Client: My target is the GST N-terminal domain of tetrachloro-p-hydroquinone reductive dehalogenase from Sphingobium chlorophenolicum: PEVSLYNYTMSICSMKTRLAMEEFGVDYDDKQVDIGFALENFEPDYVRLNEKAVVPTLVVGDRVVTNSYNIVLEAAKLGKVGI

My starting design is a 78-residue minibinder: MSLEEAVFELAFSRRKSRDARRQFKINHRFLKELARESPRLRRAAEREAPRLEKAYRKTSALFARRIERLERAIEELQ

The two are predicted to dock like this:
């Protein structure tokens, strides 16, 4: 799918964005980033995606949306157009 | 690995384990509150809760193994 959510199960910000995606009916690829044990958020590929090395990060096509509040707003927009 | 490095890594791992427990509790409380809002949100919380619990069990086990390894290494270096 062209919608991917980089997130961590035990991140409260991630939890809110997963619930928002579900609420608005947005299909997405769930891309887990272990920020608790493996510290995958500091891998170069992830830092290139999110320079603050935090989760969540939403990718829609070639757009990158960081900040959980903006991700929730984006989920609402995507839900209106039927993604 | 030096003794100093092992002691630092043990302290860091113990802190991260406590952080994981705190994050689990925060997420778990959020889901309980969500479940009280409506039947729809209760169903969403019920879907998320097993995922959260499984992630915490896995993470907790990983830290326990790392901490045990570090404790043994320190014992051997002394």

How does it sit on the target?

Consultant: All structures and binding effects here come from computation, not measurement. The binder uses two helices. On the first, Ile26, Asn27, Phe30 and Leu31 cover a hydrophobic patch formed by target Met10, Ile12, Met15 and Leu19. On the second, Arg40, Arg47, Glu48 and Arg51 form salt bridges with target Glu23, Glu22, Arg18 and Asp30, respectively. Further along, binder Leu52, Ala55, Tyr56 and Thr59 meet the target loop carrying Thr9 and Met10, while binder Leu62, Phe63 and Arg66 gather around target Phe37.

Client: The first trial mutates binder Asn27 to Thr and Ala44 to Ile. What is the impact on binding strength?

Consultant: Predicted strength is essentially unaffected. Thr27 keeps the hydrogen bond to the backbone of target Met10 and adds one to that of Ile12. Ile44 rests against target Leu19, but binder Phe30 loses that contact, so gains may offset losses. The starting design remains the incumbent, the best so far, on which each trial builds.

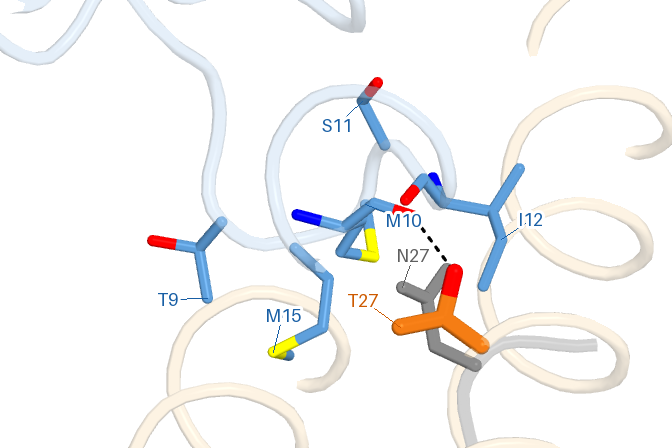
Binder Asn27 to Thr beside target Met10, Ile12 and Met15, with the old side chain gray, the new one orange and target residues blue. Throughout, dashed lines are the polar contacts of just the one model drawn; the text goes by what most predictions agree on, which may be fewer bonds.

Client: Is the variant with Ala44 to Val, Arg51 to Lys and Phe63 to Met worse at binding than the incumbent?

Consultant: Yes, it is predicted to be worse. Val44, like alanine, only grazes target Leu19, and Met63 still meets target Phe37. Lys51 keeps the positive charge but loses the salt bridge to target Asp30, perhaps through shorter reach. No single mutation can be blamed.

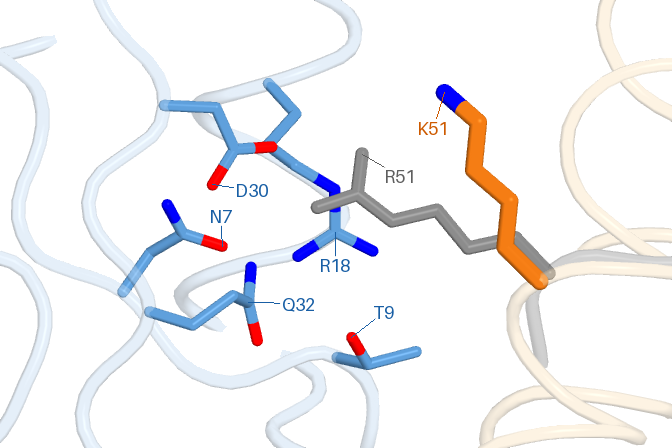
Binder Arg51 to Lys near target Thr9, Arg18 and Asp30.

Client: Where does a variant with Gln23 to Met, Glu37 to Lys and Leu62 to Arg stand?

Consultant: Level with the incumbent in the predictions, so it is not kept. Met23 lies against target Tyr8 and Met10, where glutamine hardly reached. Arg62 adds a salt bridge to target Asp34, and binder position 37 stays uninvolved. The extra contacts bring no evident benefit.

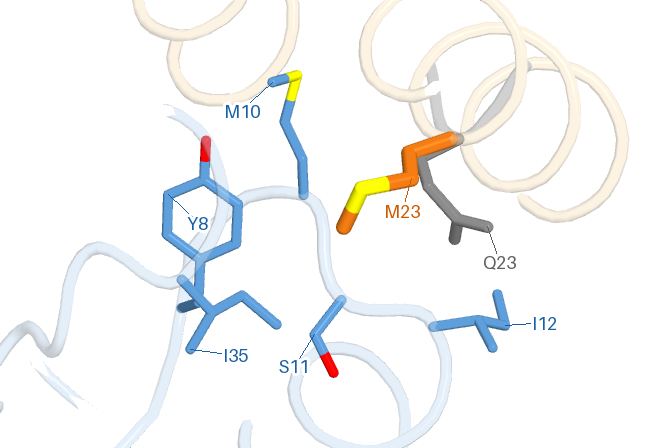
Binder Gln23 to Met near target Tyr8, Met10 and Ile35.

Client: What do Leu31 to Phe, Ala55 to Gly and Leu62 to Gln do to binding?

Consultant: Computed binding strength falls sharply. Phe31 loses leucine's contact with target Met15, and Gly55, lacking alanine's methyl group, only brushes target Thr9. Gln62 still touches target Phe37. Thinner hydrophobic packing is a plausible cause, and glycine may also destabilize the helix.

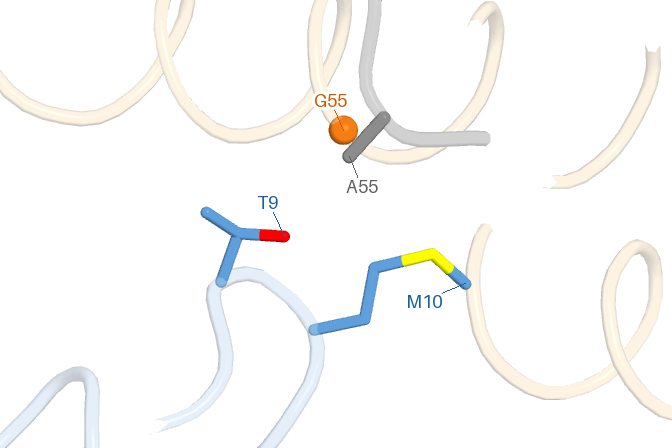
Binder Ala55 to Gly beside target Thr9 and Met10.

Client: Is the variant with Gln23 to Met, Glu48 to Gln and Arg66 to His worse than the incumbent?

Consultant: No, it is predicted to be better, and all three mutations carry forward. Gln48 trades the salt bridge with target Arg18 for a hydrogen bond and touches target Leu19 as well as Met15. A neutral amide may suit the edge of that hydrophobic patch better than a charge. Met23 reaches target Tyr8 and His66 stays against target Phe37, so the credit cannot be assigned to one change.

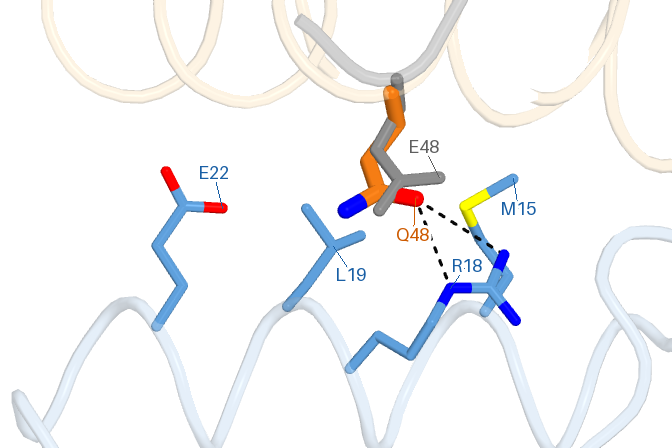
Binder Glu48 to Gln among target Met15, Arg18, Leu19 and Glu22.

Client: Where do Phe30 to Tyr, Arg40 to His and Arg47 to Asp leave the design?

Consultant: Behind the new incumbent in modelled binding. The salt bridges to target Glu23 and Glu22 disappear, as neither short replacement suits that acidic pair. Tyr30 keeps most of phenylalanine's contacts but loses target Leu19, as does binder Gln48. Both charge pairing and packing could be responsible.

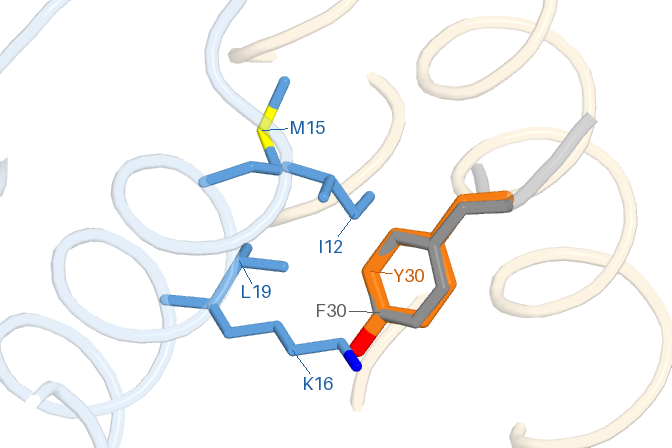
Binder Phe30 to Tyr beside target Ile12, Met15, Lys16 and Leu19.

Client: What is the impact of Asp19 to Arg with Asn27 to Thr?

Consultant: Predicted binding strength increases, making this the incumbent. Asp19 had no stable partner, whereas the longer Arg19 hydrogen-bonds to the backbone of target Ile35. Thr27 again adds a bond to the backbone of target Ile12, this time keeping all of asparagine's packing. Binder Lys16 also engages target Phe37 and Leu39. Since Thr27 appeared earlier without a gain, this grip on the loop may matter, but neither mutation is tested alone.

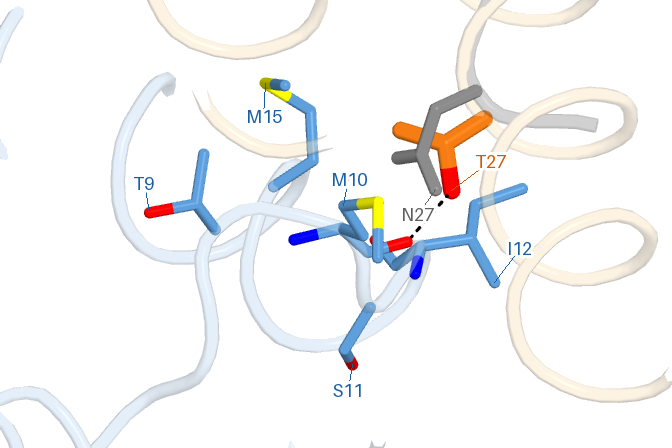
Binder Asn27 to Thr beside target Met10, Ser11, Ile12 and Met15.

Client: Is the variant with Phe30 to Tyr and Leu52 to Lys a worse binder?

Consultant: Yes, far worse by prediction, with no reliable placement on the target from which to read contacts. In the incumbent, Leu52 nestles against target Met10 and Met15, and Phe30 covers the adjoining patch. Burying a charge and a hydroxyl there would probably be costly.

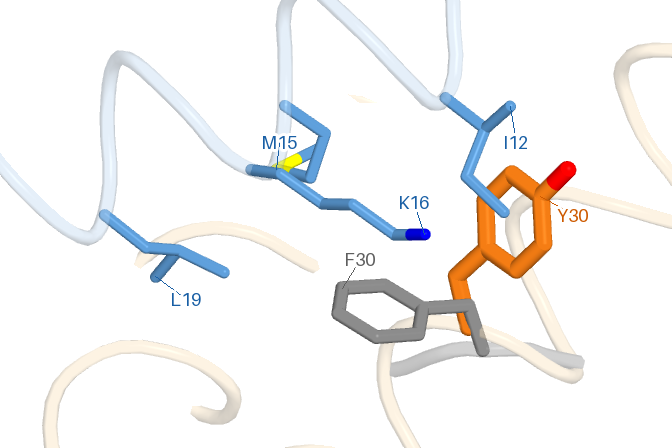
Binder Phe30 to Tyr, laid onto the earlier design's pose, near target Ile12, Met15, Lys16 and Leu19.

Client: How does Phe30 to Met with Arg40 to Ala compare with the incumbent?

Consultant: It falls behind in the predictions. Met30 retains target Ile12, Met15 and Lys16 but misses Leu19, and Ala40 cannot pair with target Glu23. A flexible chain may cover the patch less well than a ring, though the lost salt bridge could matter as much.

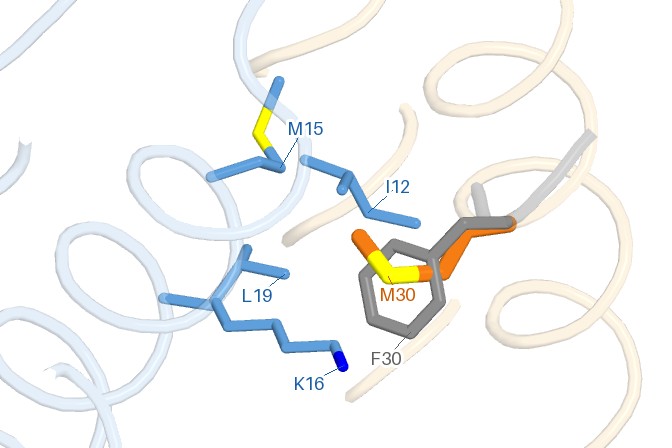
Binder Phe30 to Met beside target Ile12, Met15, Lys16 and Leu19.

Client: How do Arg51 to Phe and Tyr56 to Leu affect binding?

Consultant: Expected strength is about unchanged, so the incumbent stays. Phe51 gives up the salt bridge to target Asp30 but removes a positive charge near target Arg18, and gains a backbone hydrogen bond with target Thr9. These effects may cancel. Leu56 takes over tyrosine's contact with target Met10.

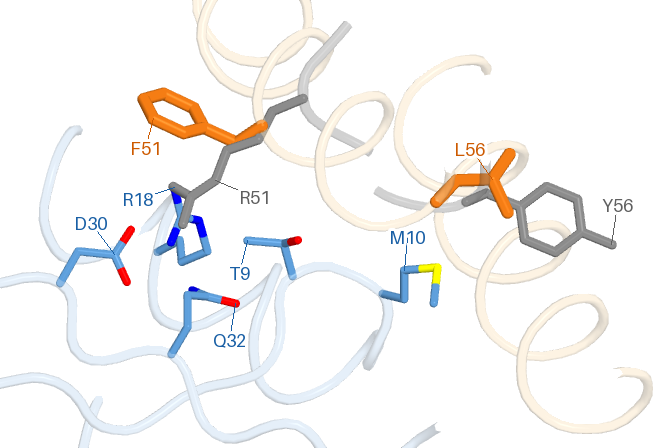
Binder Arg51 to Phe and Tyr56 to Leu near target Thr9, Met10, Arg18 and Asp30.

Client: Does Ala55 to Leu with Phe63 to Tyr make a worse binder?

Consultant: Yes, predicted binding is worse. Leu55 extends beyond target Thr9 to Tyr8 and Met10, and Tyr63 adds a hydrogen bond to the backbone of target Gly36. However, binder Lys16 lets go of target Phe37 and Leu39, and binder Leu52 leaves target Met15. The added bulk may shift the binder at the expense of existing contacts.

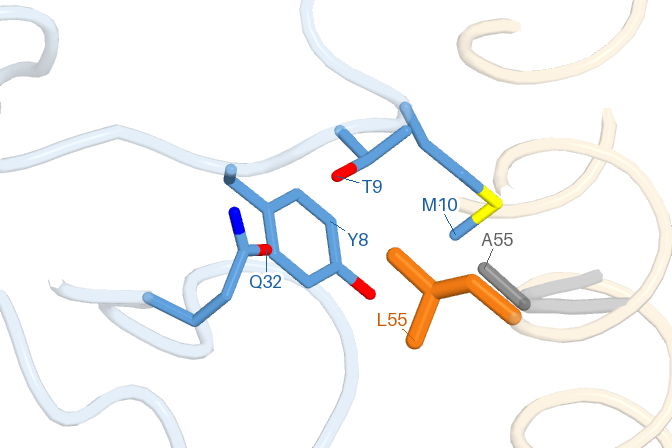
Binder Ala55 to Leu near target Tyr8, Thr9 and Met10.

Client: Where does Tyr56 to Trp with Phe63 to Trp stand?

Consultant: Level in computed binding, and not carried forward. The larger rings keep their partners, target Met10 and Phe37, and Trp63 bonds to the backbone of target Gly36. Binder Lys16 again loses its loop contacts. Both positions seem to have room for tryptophan, without net gain.

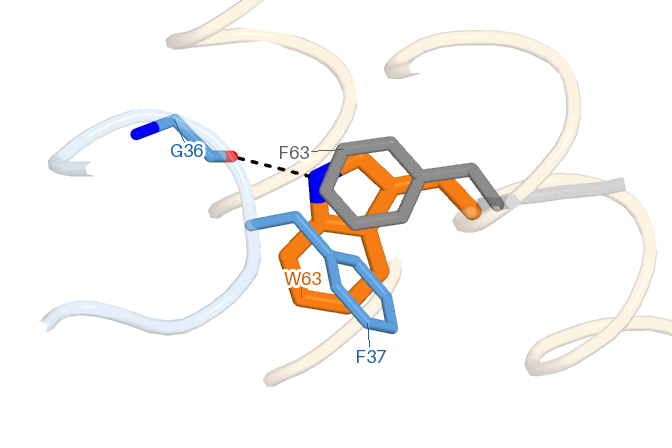
Binder Phe63 to Trp beside target Gly36 and Phe37.

Client: What is the effect of Ala20 to Tyr, Leu31 to Phe and Ala55 to Trp?

Consultant: Predicted binding strength drops steeply, and no dependable bound structure emerges. In the incumbent, Ala20 skims target Met10, Leu31 meets target Met15 and Ala55 sits against target Thr9. Three larger aromatic side chains probably crowd this face.

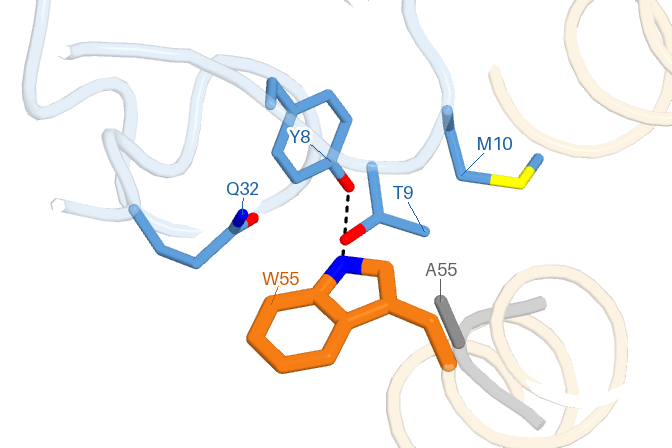
Binder Ala55 to Trp, laid onto the earlier design's pose, near target Tyr8, Thr9, Met10 and Gln32.

Client: Is the variant with Thr27 to Trp, Leu31 to Met and Leu62 to Val worse?

Consultant: Yes, it is predicted to be much worse, and its position on the target is uncertain. Thr27 fits closely against the backbone of target Met10 and Ile12, where tryptophan seems unlikely to fit or reproduce both hydrogen bonds. Replacing the leucines that touch target Met15 and Phe37 may contribute.

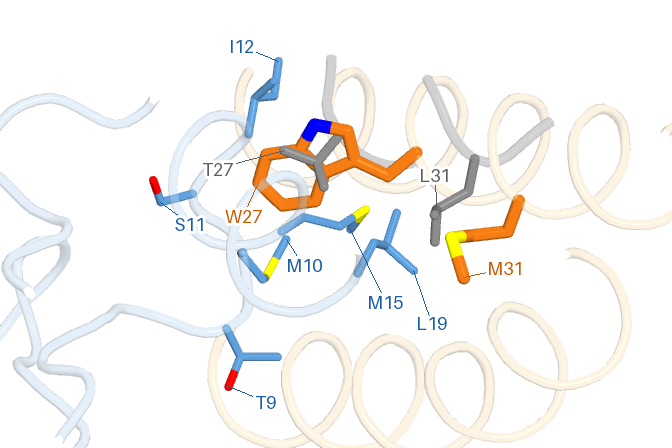
Binder Thr27 to Trp and Leu31 to Met near target Met10, Ile12 and Met15.

Client: Where do Phe12 to Leu and Phe63 to Gly put the design?

Consultant: Behind the incumbent, as modelled. Leu12 loses a marginal contact with target Leu39. Gly63 scarcely reaches target Phe37, and binder Leu62 loses that ring too, suggesting that uncovering it carries a cost.

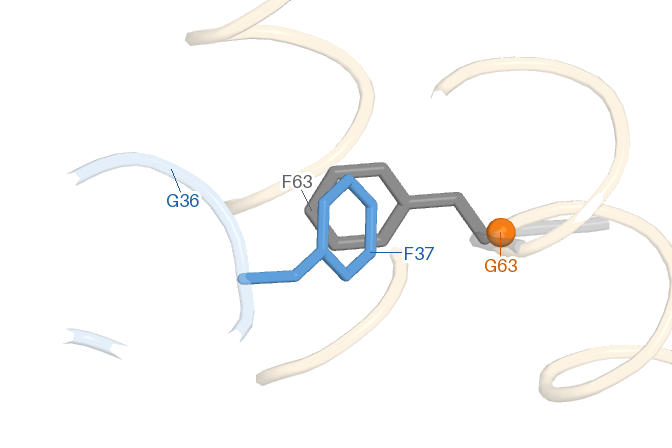
Binder Phe63 to Gly beside target Gly36 and Phe37.

Client: What happens to binding with Arg51 to Ile, Ala55 to Leu and Leu62 to Phe?

Consultant: Its computed strength decreases greatly. Ile51 forfeits the salt bridge to target Asp30, while Phe62 keeps contact with target Phe37. Leu55 again spreads over target Tyr8, Thr9 and Met10 as binder Lys16 disengages. The repeat casts suspicion on bulk at position 55 without isolating it.

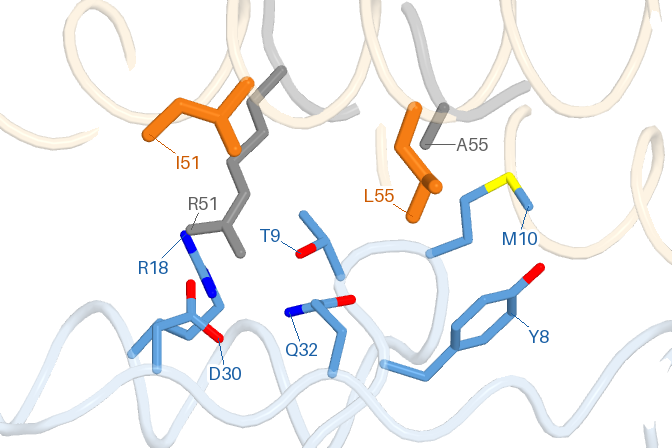
Binder Ala55 to Leu and Arg51 to Ile near target Thr9, Met10, Arg18 and Asp30.

Client: Is Ala44 to Ile with Phe63 to His worse than the incumbent?

Consultant: Yes, it is expected to bind more weakly. Ile44 gains packing against target Leu19, and His63 keeps target Phe37 while bonding to the backbone of Gly36. Binder Leu52 loses target Met15, but the contacts do not clearly explain the decline.

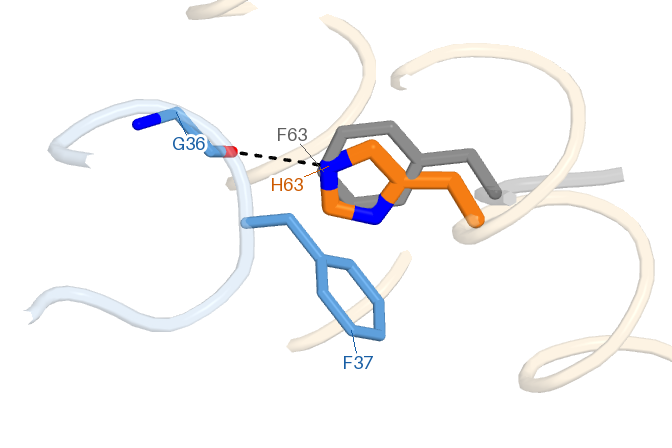
Binder Phe63 to His beside target Gly36 and Phe37.

Client: Which design is best overall?

Consultant: The one carrying Asp19 to Arg, Gln23 to Met, Asn27 to Thr, Glu48 to Gln and Arg66 to His. It is predicted to bind better than the start, with a confidently modelled interface: MSLEEAVFELAFSRRKSRRARRMFKITHRFLKELARESPRLRRAAERQAPRLEKAYRKTSALFARHIERLERAIEELQ

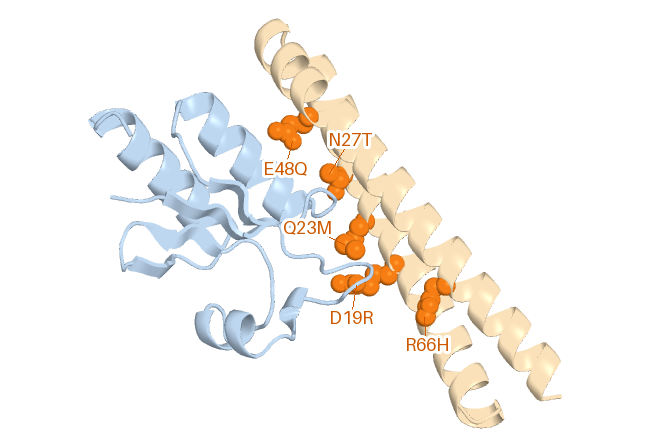
The final complex, with the target pale blue, the binder pale orange and side chains that differ from the start as orange spheres.

Client: What does this target want from a binder?

Consultant: The predictions favor close hydrophobic cover of target Met10, Ile12, Met15 and Leu19 by binder Phe30, Leu31 and Leu52, with a small hydrogen-bonding residue such as Thr27 against the target backbone. Around that core, they favor neutral Gln48 near target Arg18, arginines at binder positions 40 and 47 facing target Glu23 and Glu22, and binder Lys16, Arg19 and Met23 reaching the target loop from Ile35 to Leu39. Target Phe37 seems best served by phenylalanine or tryptophan at binder position 63, while position 56 accepts several hydrophobic shapes.

Because the mutations come in groups, these preferences are inferences. The predictions argue for keeping binder Ala55 and avoiding large rings at positions 27 and 31, polar groups at 30 and 52, and glycine where a side chain supplies packing. They do not reward new contacts that merely displace existing ones.